Nanobody variants against a bacterial transcriptional regulator

The target was a bacterial transcriptional regulator, or possibly one domain of it: MSSTLEYIEFICNQIDEEWHPSYRKMFGDYFVYIRNKPIILVCDDVAYVKKLPCIASLMKDAESDIPFQGANEWYILDIEDRALVDEVVSALEKVSTVPLKRKRKKTP

The starting nanobody was: EVQLVESGGGVVQPGGSLRLSCAASGSIASFNELYWYRQAAGIERELIATILELDIAMYVDSVKGRFTISRDNSENTMYLQMNSLRAEDTGLYYCAARRVIRRLILHYWGQGTLVTVSS

In silico complex, binder last:
Amino acid sequence: MSSTLEYIEFICNQIDEEWHPSYRKMFGDYFVYIRNKPIILVCDDVAYVKKLPCIASLMKDAESDIPFQGANEWYILDIEDRALVDEVVSALEKVSTVPLKRKRKKTP
Amino acid sequence: EVQLVESGGGVVQPGGSLRLSCAASGSIASFNELYWYRQAAGIERELIATILELDIAMYVDSVKGRFTISRDNSENTMYLQMNSLRAEDTGLYYCAARRVIRRLILHYWGQGTLVTVSS
């Protein structure tokens, strides 16, 4: 069962407009983008974030699950907890920004 | 101007393997998202695999467990390893990329490489 558009729009509304939330459908699931970076995976109307050290303390009480066959475990994000969501997206967006400041690579 | 060029297509029997390459003329590490699409004759182009930031890989159900997307930033190349190939995998395979610069989203497409799976 795929995620509903209504749920995706609800998730985006839980995110501060400052983050410029948007979404894309991929393979019957959705990714929610934060400042045009893919941060929240939504499968079967469950929101997931990747298990990274930068959010381990924030997500210490979160459940984890495998969002789709062949994936690693991800944290399940309580999208209704706006304060948690804001802190989690802030931390993940920072580590996702590496390509935005890329200098040209030296060519031999 | 970044360009993407696919290679590695060919004719293979069912159960066989192929590895497709997508070479970038610029830095592949500058792309936020990289994709493989395929197109069978008479059908819309289908997204089959993506590798996102943080090396998050996702696949369409029909290729899960058989195909693996990867990238090698030092070689400016993305790969699609295709194992256990089936006749229904026949088609033209395209690589594509998405780069985000602030609010600007740039899309890039390759020209495609043909994969034929037949007895």

All structures and binding effects here were predicted rather than measured, so experiments might show otherwise.

The first mutant changed binder glutamate 33 to phenylalanine in CDR1 (numbering is sequential along each chain). The starting design, its parent, could not be placed reliably on the target, so the glutamate's contacts were unknown. Given this substitution, the model expected diminished binding. The mutant's placement was also uncertain, leaving the loss unexplained.

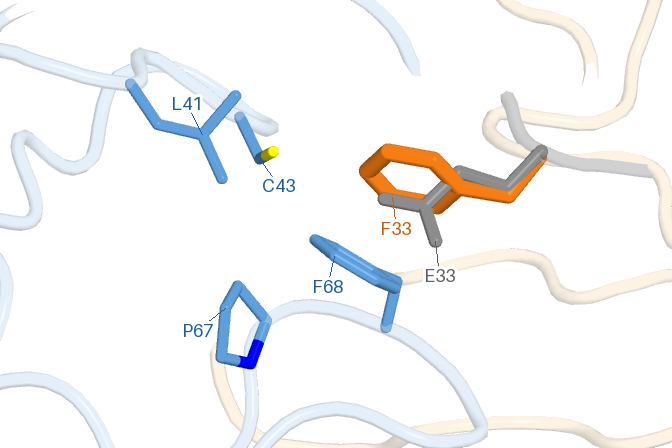
Glutamate 33 (gray) to phenylalanine (orange), with the old binder laid onto the new pose near target Leu41, Cys43, Pro67 and Phe68 (blue). These views use one predicted model apiece and draw its polar contacts as dashes; the text counts only contacts that most of the models share.

Leucine 52 to lysine, in CDR2, altered another residue with unknown partners. According to the prediction, it made the binder worse at holding the target. No dependable pose emerged to show why.

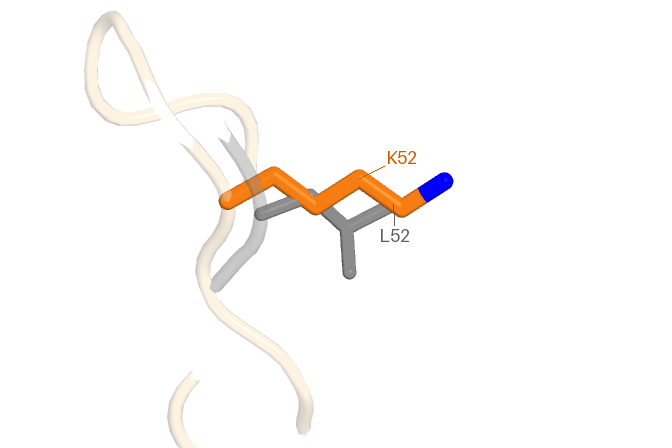
Leucine 52 to lysine, with the old binder laid onto the new pose.

Alanine 57 to isoleucine, also in CDR2, likewise began without known contacts. After this substitution, the predicted affinity was far higher, and the mutant became the parent. The binder now had a defined pose, although Ile57 only grazed target Phe68. So slight a contact hardly explained the gain; the branched side chain may have steadied CDR2.

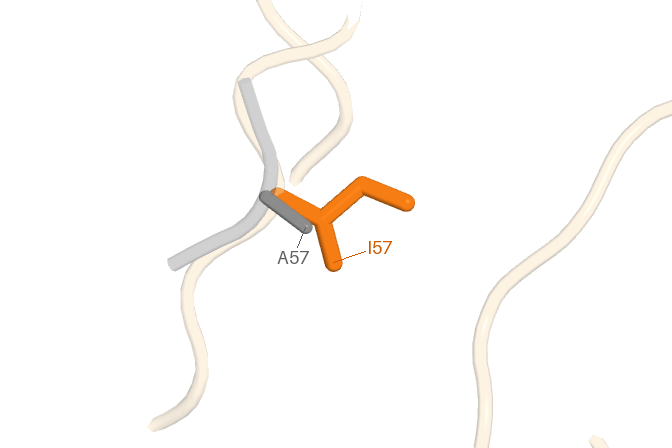
Alanine 57 to isoleucine, with no target residue near enough to draw.

Leucine 52 to lysine was repeated in the new parent, where the leucine lay against target Met26, Phe31 and Pro38. The mutant's modelled grip was far looser than before. Its pose became uncertain, probably because a charged group was costly to bury in this nonpolar patch.

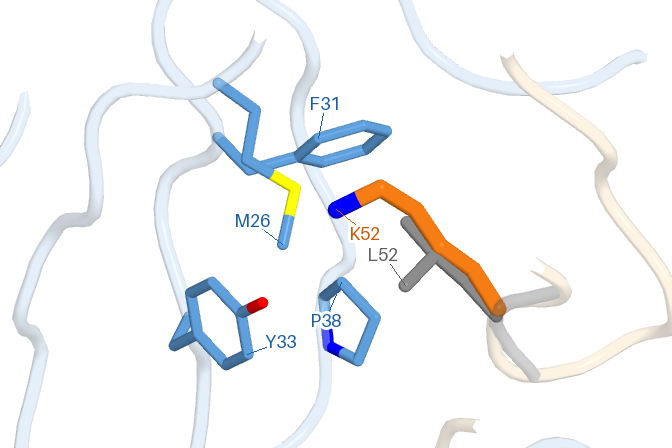
Leucine 52 to lysine, overlaid on the parent's pose beside target Met26, Phe31, Tyr33 and Pro38.

Isoleucine 56 to leucine changed a CDR2 residue resting on target Phe31, Lys50 and Trp74. The model expected weaker binding and could no longer place the binder reliably. Since the two side chains are equal in size, the position of the branch seemed to matter.

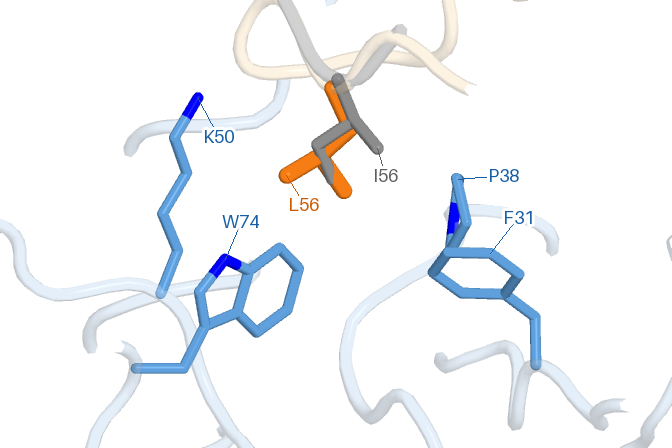
Isoleucine 56 to leucine, with target Phe31, Pro38, Lys50 and Trp74.

Arginine 102 to asparagine replaced a CDR3 residue that only brushed target Asn36. The prediction made the binder no better or worse at holding the target, and the parent was kept. Asn102 had no lasting contact, suggesting that the position contributed little.

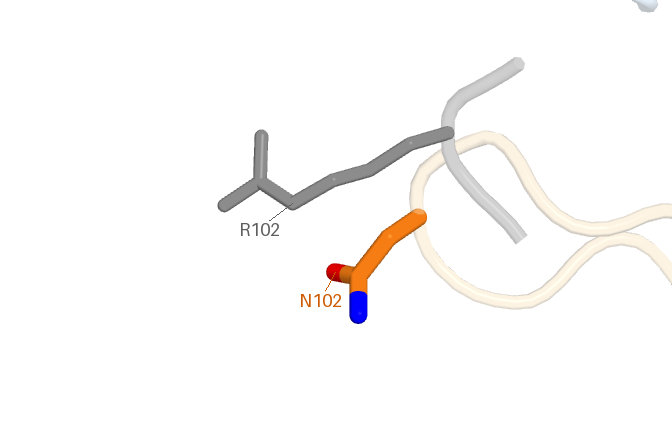
Arginine 102 to asparagine, with no target residue near enough to draw.

The next mutant combined leucine 52 to tryptophan, leucine 54 to methionine and isoleucine 56 to leucine. Positions 52 and 56 had the contacts described above, while Leu54 made a backbone hydrogen bond to target Lys50 and touched target Leu52 and Val95. After these substitutions, the computed affinity was lower.

The pose shifted. Trp52 met target Phe31, Pro38 and Trp74 and hydrogen-bonded to target Tyr33, Leu56 lay on target Phe68 and Trp74, and Met54 had no stable partner. Binder Glu53 moved from target Ser96 to Pro38, binder Leu47 reached target Met26, and binder Arg98 hydrogen-bonded to the backbone of target Asn36. The bulky tryptophan may have displaced CDR2, but leucine at 56 had already been unfavorable alone.

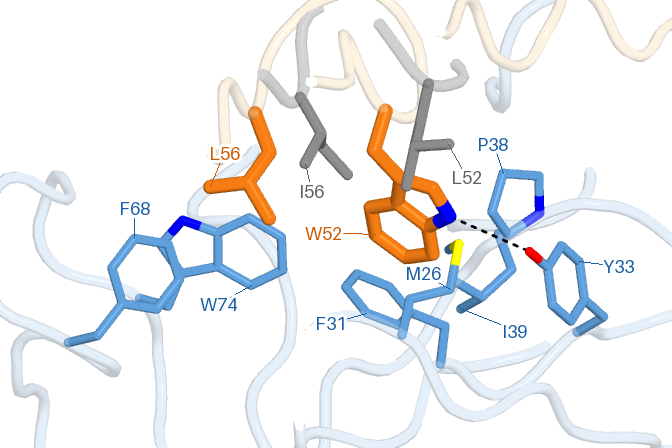
Leucine 52 to tryptophan and isoleucine 56 to leucine, with target residues including Phe31, Tyr33, Pro38, Phe68 and Trp74.

Leucine 54 to asparagine came with arginine 98 to leucine and isoleucine 105 to asparagine. Leu54 had touched target Lys50, Leu52 and Val95. In CDR3, Arg98 had leaned on target Tyr33 near the like-charged target Arg24, and Ile105 on target Asn36. The predicted grip was much looser. No clear pose remained, perhaps because losing two hydrophobic side chains outweighed any relief of charge repulsion.

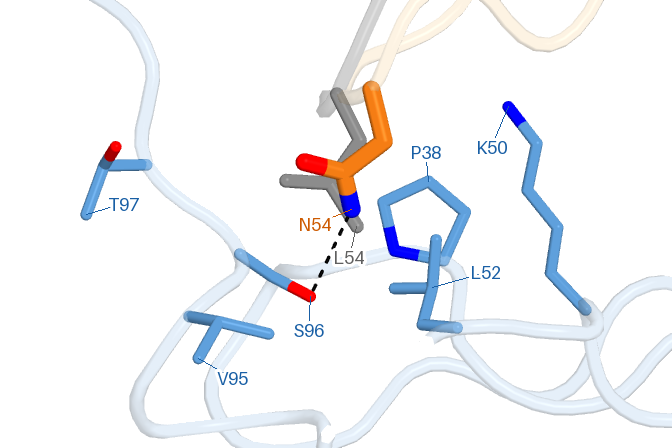
Leucine 54 to asparagine, with target Pro38, Lys50, Leu52, Val95, Ser96 and Thr97.

Arginine 103 to leucine replaced a CDR3 residue that lay against target His20 and hydrogen-bonded to it. Given this substitution, the model expected essentially unaltered binding, and the parent stayed. Leu103 still touched His20 and made a backbone hydrogen bond to target Asn36, which may have offset the lost bond.

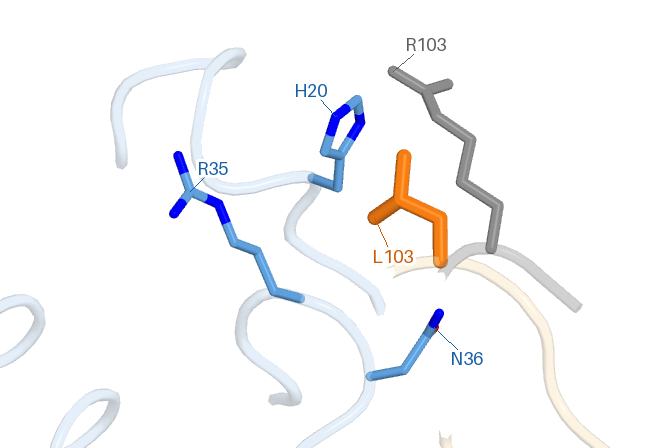
Arginine 103 to leucine, with target His20, Arg35 and Asn36.

Leucine 52 to lysine was then combined with aspartate 55 to serine and arginine 103 to valine. Leu52 had sat on the target's nonpolar patch, Asp55 had skimmed target Lys50, and Arg103 had held target His20. According to the prediction, the binder became far worse at holding the target. It had no reliable pose, and the lysine alone could have accounted for that, as it had before.

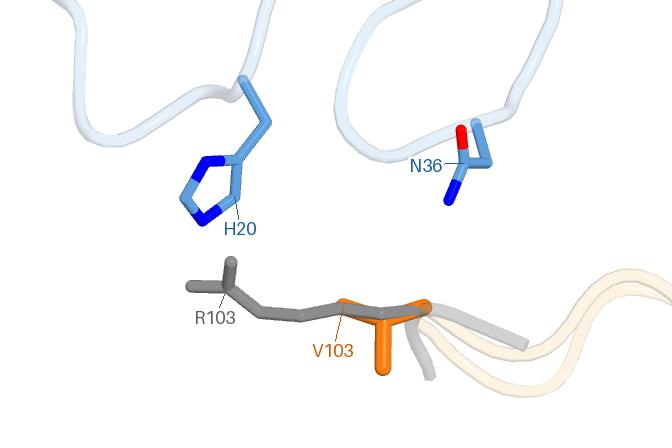
Arginine 103 to valine, overlaid on the parent's pose beside target His20 and Asn36.

Leucine 54 to methionine was tried alone, at the CDR2 position touching target Lys50, Leu52 and Val95. Afterwards the predicted affinity was higher, and this mutant became the parent. Met54 kept the backbone bond to Lys50 and the contact with target Leu52 but not Val95, while binder Glu53 gained contact with target Pro38. The flexible, still hydrophobic side chain may have let the loop settle better.

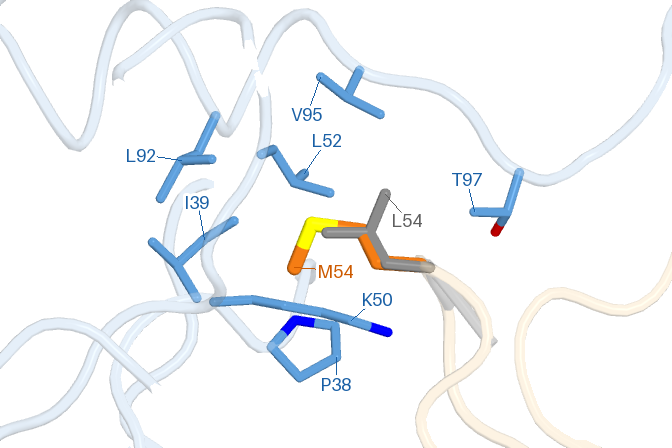
Leucine 54 to methionine, with target residues including Pro38, Lys50, Leu52, Leu92 and Val95.

Serine 30 to methionine, glutamate 53 to proline and tyrosine 59 to histidine were made together. Glu53 had rested on target Pro38 and Thr97, while Ser30 in CDR1 and Tyr59 in CDR2 had only grazed target Val98 and Phe27, respectively. This mutant's modelled grip was far tighter, and it became the parent. Met30 and His59 stayed peripheral, and Pro53 lay on target Pro38 and Ser96. Binder Met54 gained contact with target Leu92, and binder Arg98 with target Arg24. Proline may have stiffened CDR2 in a suitable shape, but no mutant separated the three substitutions.

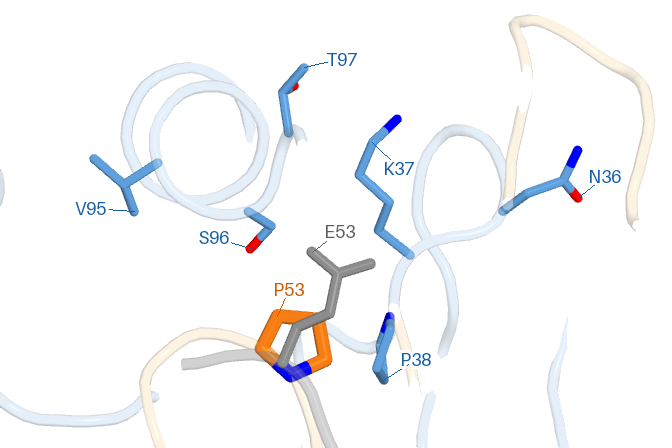
Glutamate 53 to proline, with target Asn36, Lys37, Pro38, Val95, Ser96 and Thr97.

Valine 100 to alanine shortened a CDR3 side chain lying against target Asn36. The model expected diminished binding. Ala100 still touched Asn36 but presumably covered less of it.

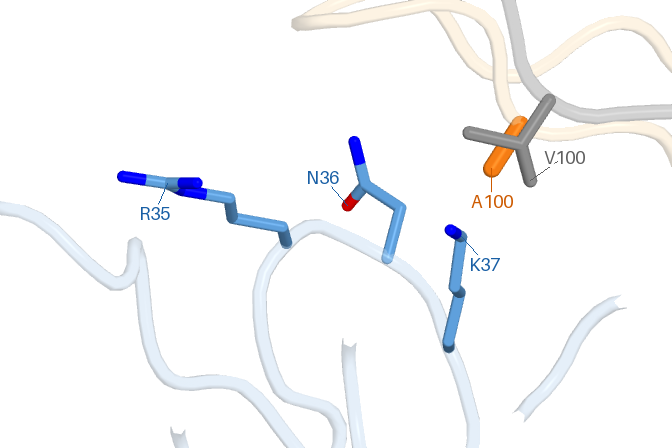
Valine 100 to alanine, with target Arg35, Asn36 and Lys37.

Methionine 54 to leucine reverted a residue that now touched target Leu52, Leu92 and Val95 and hydrogen-bonded to target Lys50. The binder was predicted to hold the target less well. Leu54 kept all of these except Leu92, and binder Arg103 no longer rested on target His20. Methionine's longer reach probably suited this hydrophobic site.

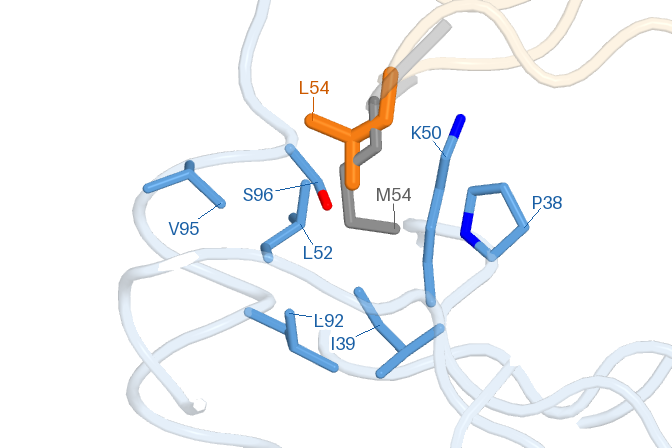
Methionine 54 to leucine, with target residues including Lys50, Leu52, Leu92 and Val95.

Asparagine 32 to aspartate came with glutamate 33 to proline and valine 100 to glycine. Asn32 had touched target Val98, and Val100 target Asn36. Glu33 had formed a salt bridge with target Arg24, hydrogen-bonded to target Tyr33, and lain against that tyrosine and target Pro38. After these substitutions, the computed affinity was far lower. The pose became uncertain. Losing the glutamate's polar bonds was a plausible cause, although trimming position 100 had also hurt alone, and proline and glycine could have reshaped the loops.

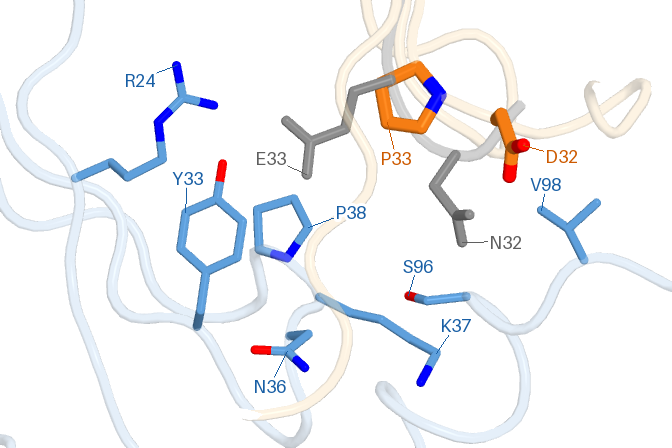
Glutamate 33 to proline and asparagine 32 to aspartate, overlaid on the parent's pose near target residues including Arg24, Tyr33, Pro38 and Val98.

Alanine 29 to tryptophan was combined with asparagine 32 to valine and arginine 99 to leucine. Asn32 had rested on target Val98, which Ala29 only brushed, and Arg99 had skimmed target Leu100. The mutant's predicted grip was looser than before. Trp29 and Val32 made only glancing contact with Leu100 and Val98, respectively, and Leu99 had no steady partner. The added hydrophobic surface apparently found little to cover.

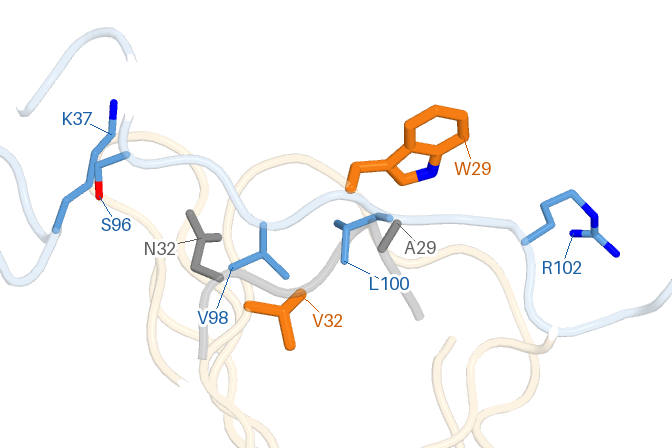
Asparagine 32 to valine and alanine 29 to tryptophan, with target Lys37, Ser96, Val98, Leu100 and Arg102.

The best design carried serine 30 to methionine, glutamate 53 to proline, leucine 54 to methionine, alanine 57 to isoleucine and tyrosine 59 to histidine. It had a confidently modelled interface and was predicted to bind far better than the start.

Its sequence was: EVQLVESGGGVVQPGGSLRLSCAASGSIAMFNELYWYRQAAGIERELIATILPMDIIMHVDSVKGRFTISRDNSENTMYLQMNSLRAEDTGLYYCAARRVIRRLILHYWGQGTLVTVSS

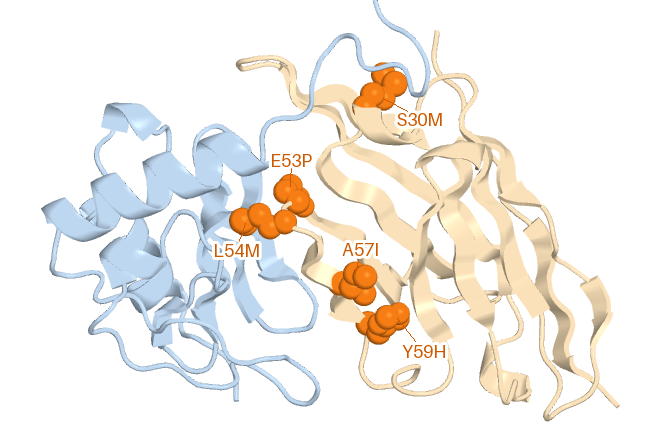
The final complex, with the target pale blue, the binder pale orange and side chains differing from the start as orange spheres.

Overall, the predictions favored a hydrophobic, closely fitted CDR2. Binder Leu52 covered target Met26, Phe31 and Pro38, the long Met54 reached target Leu52, Leu92 and Val95, and the branched Ile56 met target Phe31 and Trp74. The binder's backbone at 54 and 55 hydrogen-bonded to target Lys50. Isoleucine was strongly preferred over alanine at 57 despite little contact, and Pro53, Met30 and His59 were favored as a set. Binder Leu47, Thr50, Met58 and Val60 surrounded target Phe27 but were never varied.

Around this core, the predictions favored keeping the acidic binder Glu33 opposite target Arg24 and Tyr33, and valine's bulk at 100 against target Asn36. Binder positions 102 and 103 tolerated asparagine and leucine, respectively. The substitutions to avoid, by prediction, were lysine at 52, leucine at 56, alanine at 100 and a return to leucine at 54, along with the combinations that put tryptophan at 52, made 54 and 105 polar, removed Glu33, or added hydrophobic groups at 29, 32 and 99.